Target, a DUF7352 domain-containing protein from a Bacteroidales bacterium: MKKIYKYTLQIEDKQTLKLPEGSKILSVAEQNNSIVLYALVNTATENVEHVSILIHGTGHPADDVEDYTFLGTVKLYGGDLMFHVFYKKI

Starting antibody Fv: VH: EVQLLESGGGVVQPGGSLRLSCAASGFEFDDYENNWVRQAPGRGLEWVSAIINEEDGTYYADSVKGRFTISRDNSKNTLYLQMNSLRAEDTAVYYCAKFALYDNSSNSDGDRDYWGQGTLVTVSS VL: DIVMTQSPLSLPVTPGEPASISCRSSQSLVGRDGTNFVDWYLQKPGQSPQLLIYLSRNRASGVPDRFSGSGSGTDFTLKISRVEAEDVGVYYCMQDFSMRLTFGQGTRLEIK

Predicted starting complex, target first:
Amino acid sequence: MKKIYKYTLQIEDKQTLKLPEGSKILSVAEQNNSIVLYALVNTATENVEHVSILIHGTGHPADDVEDYTFLGTVKLYGGDLMFHVFYKKI
Amino acid sequence: EVQLLESGGGVVQPGGSLRLSCAASGFEFDDYENNWVRQAPGRGLEWVSAIINEEDGTYYADSVKGRFTISRDNSKNTLYLQMNSLRAEDTAVYYCAKFALYDNSSNSDGDRDYWGQGTLVTVSS
Amino acid sequence: DIVMTQSPLSLPVTPGEPASISCRSSQSLVGRDGTNFVDWYLQKPGQSPQLLIYLSRNRASGVPDRFSGSGSGTDFTLKISRVEAEDVGVYYCMQDFSMRLTFGQGTRLEIK
């Protein structure tokens, strides 16, 4: 069975998630002044894959995103904070 | 500041049941993968179970599947392990653990794991 | 399950001397970008385990630089350049390549 799971990200420039093998990363959004990631996952597998996540503010160095896939931009509470989220399966 | 505290261990007979609890302070369980790991007396570490999200992301070692159930109560910030049909080989100290997030930046809190002090479960006739 | 095999199981060391612990996995632990999903833990006497090395070679926060990790694929090594009395305990490798985590048997390091 496939389901959409929500993963709350840390507000950090680099982190790793464990997802069920074969997951499809869908989107990011703001929720409760946090960044959440949605993925389509297969709940029947016990195998995992690791996903590296990069989060950069507008205007900050981003040389490390060249081999990542852009996922989306999230505006956090206060309106002045724009975060750009990237991922790579590792 | 971050603490994990296990409770609920004790002595039971084979076939009995126990429920272990792990209370967290200093962080929210629902933001992290949460694990149970056990260590039989004089033996090495053995992973038991994990829960990775709010819905149904639960995983078990083969040795406990069908007998143990991991769960989480976010309103109490507490992780649980319901252990049924206990066997002598389940005798161990049970730890709850939050494993490190991998972080290549200088954020030290993101590359740290946390373990409780453990609670002893003894299964004997 | 992925089997993690440690060697040696007992490691008496003279203070100030180097130590080396080997860990071999039953299958490759290399991810898509070359990352090796092996962590090392130390359990000091009477304590819970603590992380030393993550992803084969990265020291966790607060871990002295005399600890280092290396290896790739199926063969991994933890080295201590100069053993100190506080390093006594049991060292475990663990694979985080699969959701079903497995530990090595442990290596007991003692001062002789």
């Amino acid at each position: 069975m496939k389901k959409i799971y929500k993963y709350t990200l840390q507000i950090e420039d680099k982190q790793t998630l464990k997802l069920p093998e074969g997951s499809k990363i869908l989107s990011v959004a703001e929720q409760n002044n946090s960044i959440v990631l949605y993925a389509l996952v297969n709940t029947a597998t016990e195998n995992v894959e690791h996903v590296s996540i990069l989060i950069h503010g507008t205007g900050h160095p981003a040389d490390d995103v060249e081999d990542y896939t852009f996922l989306g931009t999230v505006k956090l509470y206060g309106g002045d904070l724009m975060f750009h989220v990237f991922y790579k399966k590792i | 500041e971050v603490q994990l505290l296990e409770s609920g261990g004790g002595v039971v007979q084979p076939g009995g049941s126990l429920r272990l609890s792990c209370a967290a302070s200093g962080f929210e369980f629902d933001d992290y993968e949460n694990n149970w790991v056990r260590q039989a007396p004089g033996r090495g570490l053995e992973w038991v179970s994990a829960i990775i999200n709010e819905e149904d992301g639960t995983y078990y070692a083969d040795s406990v599947k069908g007998r143990f159930t991991i769960s989480r109560d976010n309103s109490k910030n507490t992780l649980y392990l319901q252990m049924n049909s206990l066997r002598a080989e389940d005798t161990a100290v049970y730890y709850c653990a939050k494993f490190a997030l991998y972080d290549n930046s200088s954020n030290s809190d993101g590359d740290r794991d946390y373990w409780g002090q453990g609670t002893l479960v003894t299964v004997s006739s | 399950d992925i089997v993690m095999t440690q060697s040696p199981l007992s490691l008496p060391v003279t203070p100030g001397e180097p130590a080396s612990i080997s860990c071999r996995s039953s299958q490759s632990l290399v991810g898509r970008d070359g990352t090796n999903f092996v962590d090392w833990y130390l359990q000091k006497p009477g304590q819970s385990p603590q992380l030393l090395i993550y992803l084969s070679r990265n020291r966790a926060s607060g871990v002295p630089d005399r600890f280092s990790g290396s290896g790739s694929g199926t063969d991994f090594t933890l080295k201590i350049s100069r053993v100190e009395a506080e390093d006594v305990g049991v060292y475990y490798c663990m694979q985080d390549f699969s959701m079903r985590l497995t530990f090595g048997q442990g290596t007991r390091l003692e001062i002789k």

The site was largely β-strand. VH met the target's Tyr5, Thr8, Gln10 and Thr16, VL met Val48, His50 and Ile90, and both paired charges with Lys18 and Glu46. Numbering is sequential along each chain, and residues without a VH or VL label are the target's. All structures and binding effects were computed and would need confirming by experiment. Each mutant was built on, and compared with, the best design so far, called the reference.

The first mutant changed VH asparagine 53 to leucine, VH aspartate 56 to isoleucine and VL phenylalanine 37 to tryptophan. VH Asn53 had rested on Tyr5 and VL Phe37 on His50 and Ile90, while VH Asp56 had no lasting contact. Predicted binding was weaker than in the starting design. No reliable pose emerged to explain why.

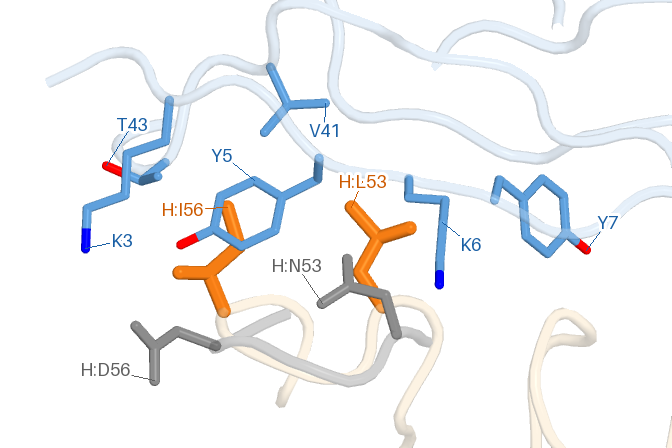
VH asparagine 53 to leucine and aspartate 56 to isoleucine near Lys3 and Tyr5, with old side chains gray, new ones orange and target residues blue. In every panel, a dashed line is a polar contact in that particular model; only those that persist from model to model count as bonds in the text.

Next came VH tyrosine 102 to threonine, VH asparagine 104 to serine and VL methionine 99 to tyrosine. The old residues had respectively touched Thr16, grazed Lys14, and lain against Lys18 and Val48. The substitutions made the binder stickier in the model, and this became the reference. VH Thr102 met Lys14, VH Ser104 grazed Glu12, and VL Tyr99 kept the methionine's partners. Backbone hydrogen bonds appeared from VL Phe97 to His50 and VL Ser98 to Lys18, suggesting a better-seated loop, though no substitution could be credited alone.

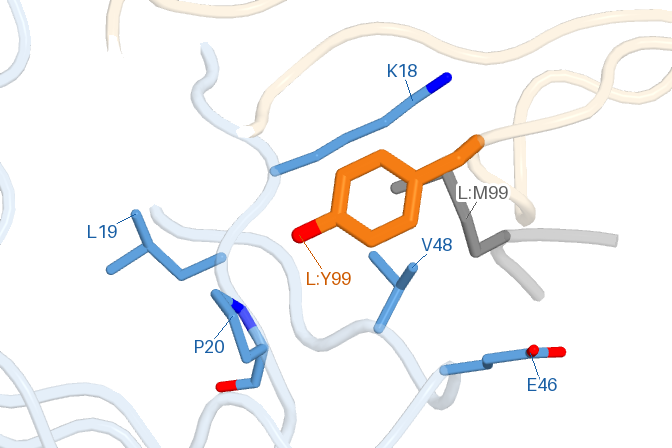
VL methionine 99 to tyrosine beside Lys18, Pro20 and Val48.

VH aspartate 31 to asparagine, VH leucine 101 to asparagine and VL glycine 31 to valine followed. The aspartate had hydrogen-bonded to Gln10, the leucine had touched Gln15, and the glycine had brushed Ile90. The computed outcome was an improvement, and all were kept. VH Asn31 lay against Thr8, VH Asn101 bonded backbone to backbone with Thr16, and VL Val31 covered His50 and Ile90. Strand pairing and added nonpolar contact may both have helped.

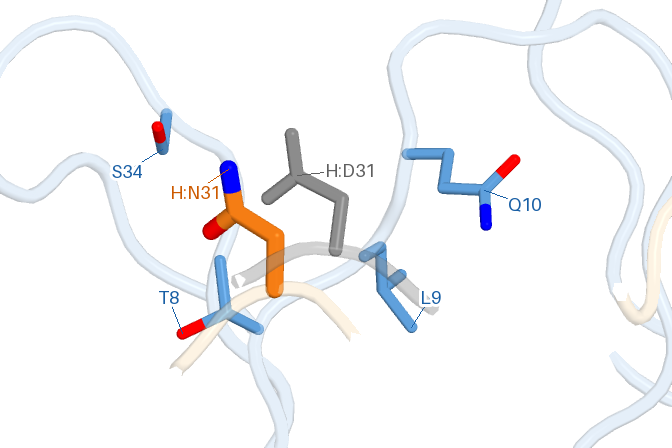
VH aspartate 31 to asparagine near Thr8, Leu9 and Gln10.

VH glutamate 55 to threonine was paired with VL arginine 32 to serine. The glutamate had leaned on Tyr5, and the arginine had hydrogen-bonded to the Lys89 backbone. Modelled binding was about as strong as in the reference, which stayed. VH Thr55 still met Tyr5, but VL Ser32 only skimmed Lys89 and Ile90. New hydrogen bonds to Glu12 perhaps offset lost backbone bonds to Lys14 and Thr16.

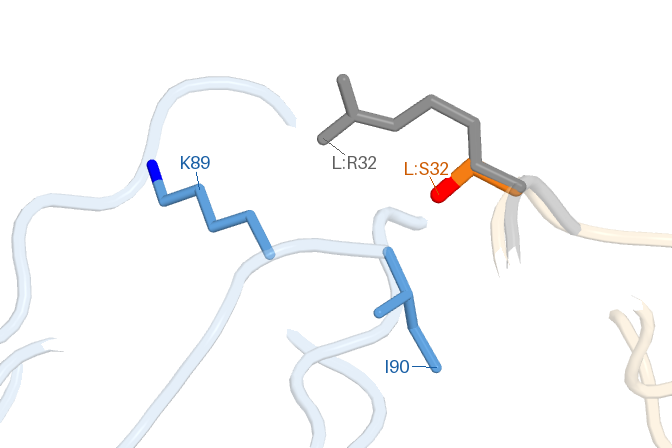
VL arginine 32 to serine beside Lys89 and Ile90.

VH glutamate 55 to threonine, at the Tyr5 contact, was then combined with VH aspartate 111 to asparagine, which had no regular partner. The pair left the binder no more or less sticky in the prediction and was dropped. VH Thr55 only grazed Tyr5 and VH Asn111 stayed clear, so neither charge seemed important.

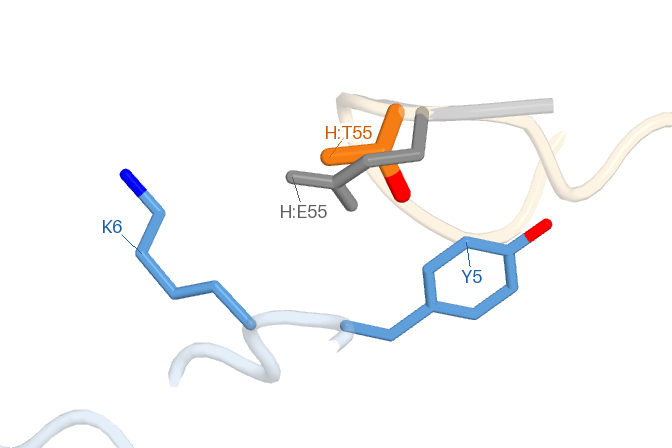
VH glutamate 55 to threonine near Tyr5 and Lys6.

VH serine 106 to lysine replaced a residue that had just reached Asp13. The predicted result was essentially no change, so the serine stayed. The lysine lay against Asp13 without forming a salt bridge, so nearby opposite charge apparently was not enough.

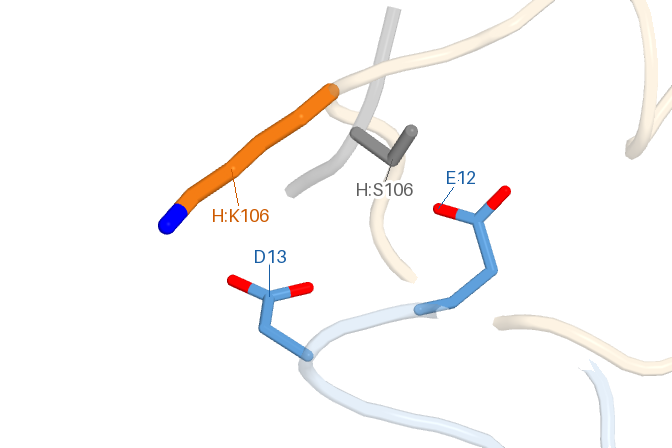
VH serine 106 to lysine near Glu12 and Asp13.

Another mutant carried VH threonine 102 to serine, VH serine 108 to phenylalanine and VL phenylalanine 37 to alanine. The threonine had contacted Glu12 and Gln15, the serine nothing consistently, and the phenylalanine Thr16 and His50. Computed binding was far weaker than in the reference. The pose shifted: VH Ser102 hydrogen-bonded to Glu12 and the Lys14 backbone, VH Phe108 found no partner, and VL Ala37 scarcely reached His50. Losing the aromatic ring was a plausible but unisolated cause.

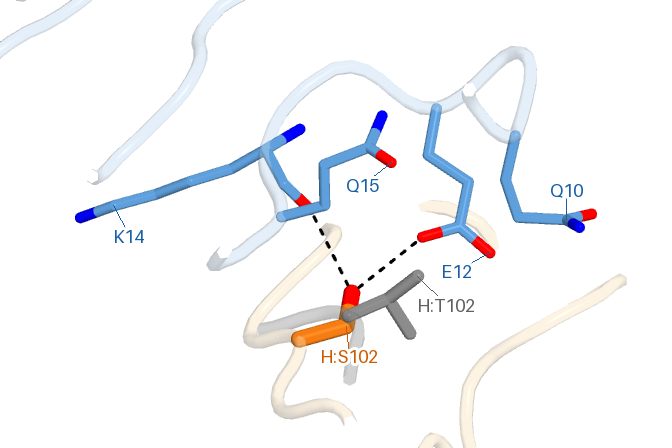
VH threonine 102 to serine near Glu12, Lys14 and Gln15.

VH aspartate 103 to asparagine came with VL arginine 32 to proline and VL tyrosine 99 to tryptophan. The old residues had hydrogen-bonded to the backbones of Lys14, Lys89 and Lys18, respectively. The model rated this binder less sticky. VH Asn103 made only glancing contact, VL Pro32 met Ile90, and VL Trp99 spread over Lys18, Leu19, Pro20, Glu46 and Val48. The wider coverage apparently could not repay the loss of those bonds and of the salt bridge from VH Glu33 to Lys18.

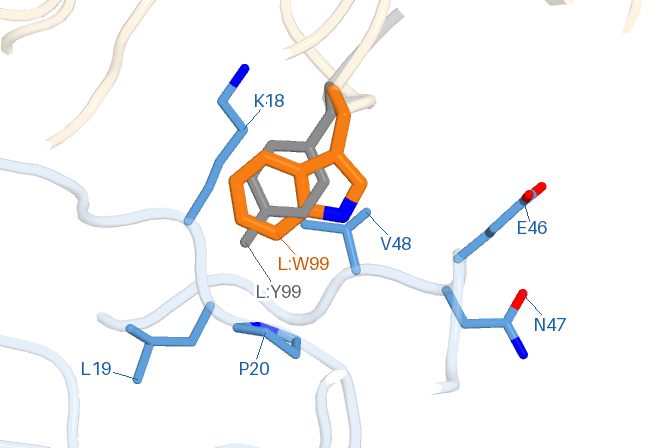
VL tyrosine 99 to tryptophan among Lys18, Leu19, Pro20, Glu46 and Val48.

VL arginine 100 to lysine altered a marginal contact with Glu46. No real change in binding was predicted, and the arginine stayed. The lysine kept the charge and the same faint contact, which probably made the two interchangeable here.

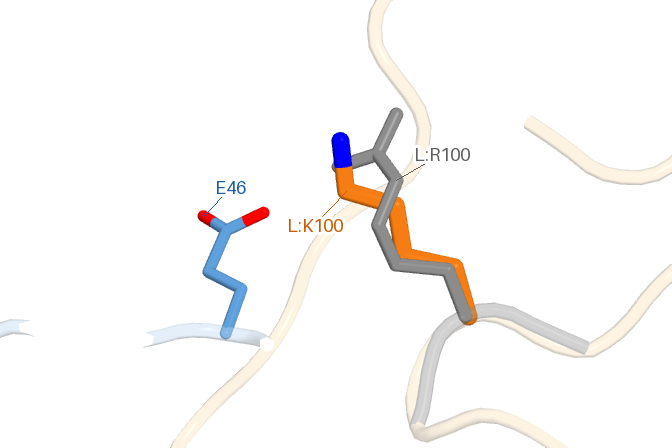
VL arginine 100 to lysine near Glu46.

VL aspartate 33 to valine and VL arginine 100 to threonine replaced residues that had rested on Ile90 and grazed Glu46. Binding was predicted to be much weaker than in the reference. VL Val33 lost steady contact, VL Thr100 still grazed Glu46, and contacts from VH Tyr32 to Gln10 and VH Thr102 to Glu12 disappeared. These changes did not readily explain so large a drop.

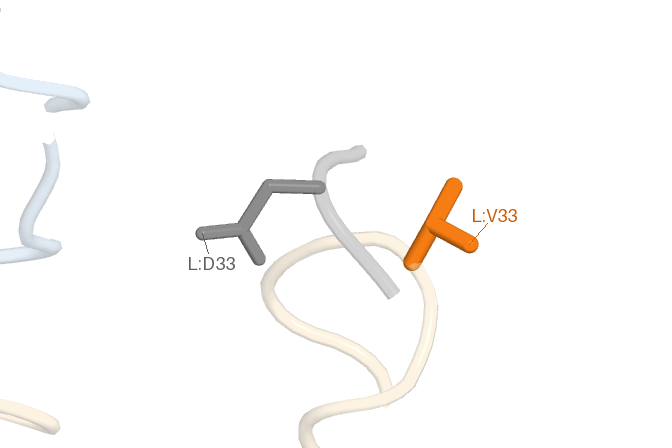
VL aspartate 33 to valine, with the old binder laid onto the new pose and no target residue close enough to draw.

VH serine 106 to glycine, VL valine 31 to threonine and VL tyrosine 99 to aspartate were tried together. The serine had brushed Asp13, the valine had covered His50 and Ile90, and the tyrosine had engaged Lys18 and Val48. They rendered the modelled binder less sticky. VH Gly106 lost contact, VL Thr31 kept the valine's partners, and VL Asp99 retained only Val48. A short acid probably could not replace a ring lying along the hydrocarbon stem of Lys18.

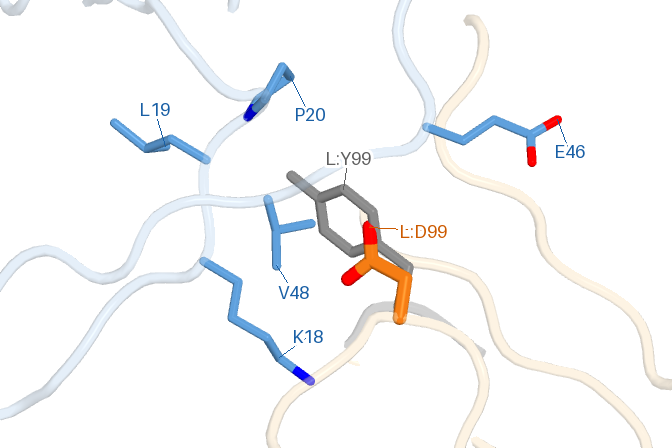
VL tyrosine 99 to aspartate near Lys18, Glu46 and Val48.

VH glutamate 55 to threonine returned alongside VH glycine 57 to leucine. The glutamate had touched Tyr5, while the glycine had no stable partner. Predicted binding improved, giving a new reference. VH Thr55 met Tyr5 and Tyr7, and VH Leu57 settled against Tyr5, Pro20 and Thr43. Since the threonine had brought no gain in earlier pairings, leucine covering this largely nonpolar patch was the likelier cause, though it was never tested alone.

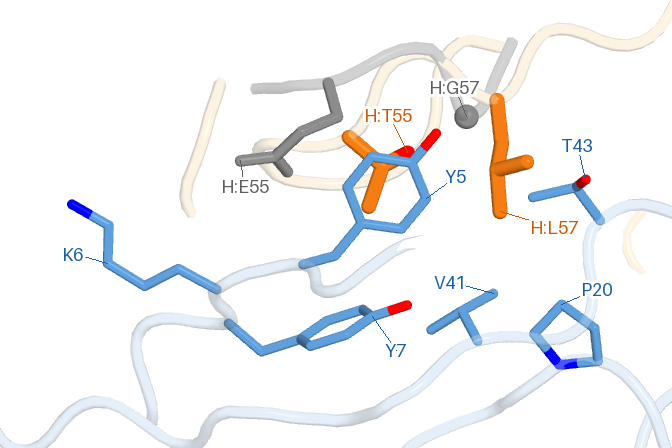
VH glutamate 55 to threonine and glycine 57 to leucine near Tyr5, Tyr7, Pro20 and Thr43.

VH aspartate 103 to alanine removed a side chain from a residue that now touched Lys14 and hydrogen-bonded to Thr16. Computed binding was stronger than in the reference, and the alanine was carried forward. It bonded backbone to backbone with Thr16, while VH Asn31 gained hydrogen bonds to Leu9 and Gln10. A small side chain may have let the loop sit better against the strand than aspartate or asparagine had.

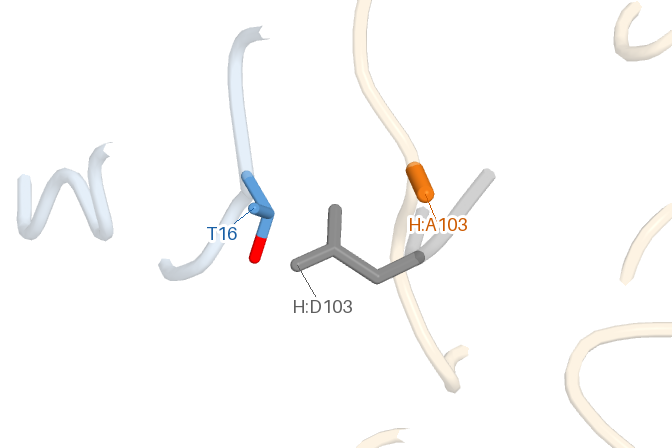
VH aspartate 103 to alanine beside Thr16, with the old binder laid onto the new pose.

VH serine 104 to asparagine restored the starting residue where serine had hydrogen-bonded to Glu12 and the Lys14 backbone. This made the binder less sticky in the prediction. The asparagine only skimmed Glu12, Lys14 and Gln15, and hydrogen bonds to Leu9 and Gln10 were lost too. The longer amide apparently could not take the hydroxyl's place.

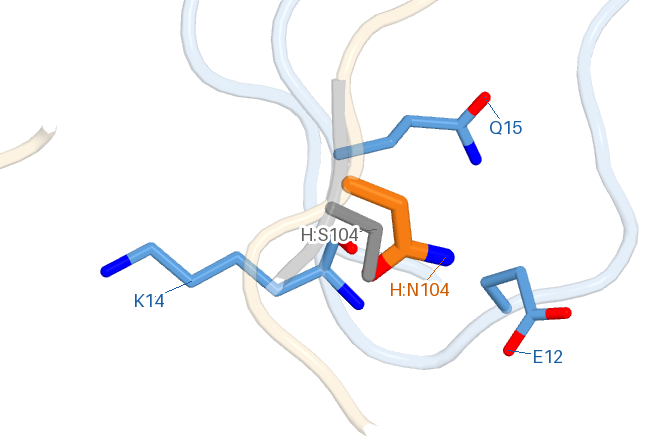
VH serine 104 to asparagine near Glu12, Lys14 and Gln15.

VH glutamate 54 to asparagine, VH aspartate 56 to threonine and VL serine 98 to threonine came next. The glutamate had bonded to Lys6 and Thr8, the aspartate had paired with Lys3, and the serine's backbone had bonded to Lys18. The computed outcome was about unchanged, and the reference stood. VH Asn54 barely made contact, but VH Thr56 hydrogen-bonded to Tyr5 and VL Thr98 added contact with Val48, perhaps compensating for the lost salt bridges.

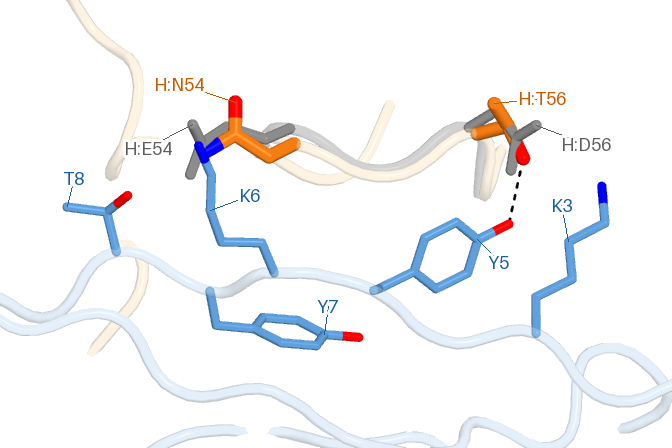
VH glutamate 54 to asparagine and aspartate 56 to threonine near Lys3, Tyr5, Lys6 and Thr8.

VH serine 104 to histidine again replaced the partner of Glu12 and Lys14. Modelled binding was weaker than in the reference. The histidine lay against Gln10 instead, and the serine's hydrogen bonds vanished. As with asparagine, the side chain was probably too large for this spot.

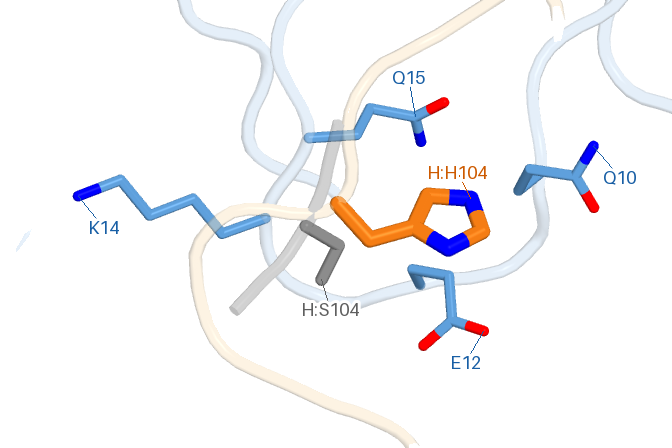
VH serine 104 to histidine near Gln10, Glu12 and Lys14.

VH glutamate 54 to serine replaced the residue that salt-bridged Lys6 and hydrogen-bonded to Thr8. The predicted outcome was a decline. The serine bonded only to the Lys6 backbone, probably lacking the necessary reach and charge. Unlike the asparagine tried here, it had no accompanying substitutions that might compensate.

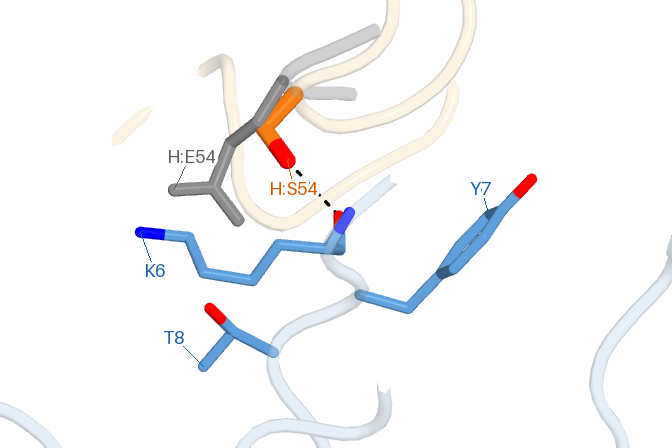
VH glutamate 54 to serine near Lys6, Tyr7 and Thr8.

The best design overall was the mutant that introduced VH Ala103. It also carried VH Asn31, Thr55, Leu57, Asn101, Thr102 and Ser104, and VL Val31 and Tyr99. Its interface was modelled with confidence, and it was predicted to bind far better than the start.

Final sequence: VH: EVQLLESGGGVVQPGGSLRLSCAASGFEFDNYENNWVRQAPGRGLEWVSAIINETDLTYYADSVKGRFTISRDNSKNTLYLQMNSLRAEDTAVYYCAKFANTASSSNSDGDRDYWGQGTLVTVSS VL: DIVMTQSPLSLPVTPGEPASISCRSSQSLVVRDGTNFVDWYLQKPGQSPQLLIYLSRNRASGVPDRFSGSGSGTDFTLKISRVEAEDVGVYYCMQDFSYRLTFGQGTRLEIK

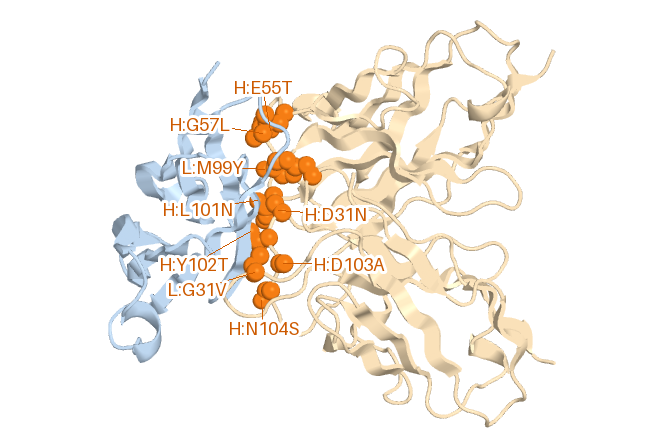
The final complex, with the target pale blue, the binder pale orange and side chains that differ from the start as orange spheres.

For this target, the predictions favored small residues along the stretch from Glu12 to Thr16, most clearly alanine at VH 103 for backbone pairing and serine at VH 104 for hydrogen bonds. Asparagines at VH 31 and 101 bonded to the stretch from Thr8 to Gln10, and glutamate at VH 54 suited Lys6 and Thr8. Nonpolar and aromatic contact came from VH Leu57 at Tyr5 and Pro20, VL Val31 at His50 and Ile90, VL Phe37 at Thr16 and His50, and VL Tyr99 at Lys18 and Val48. VH Glu33 and the backbone of VL 96 to 98 completed the hold on Lys18 and His50.

The predictions argued against larger residues at VH 104 and serine at VH 54. With less certainty, since these substitutions came in groups, they also disfavored replacing VL Phe37 or VL Tyr99, or removing the charges of VL Asp33 and VL Arg100 together.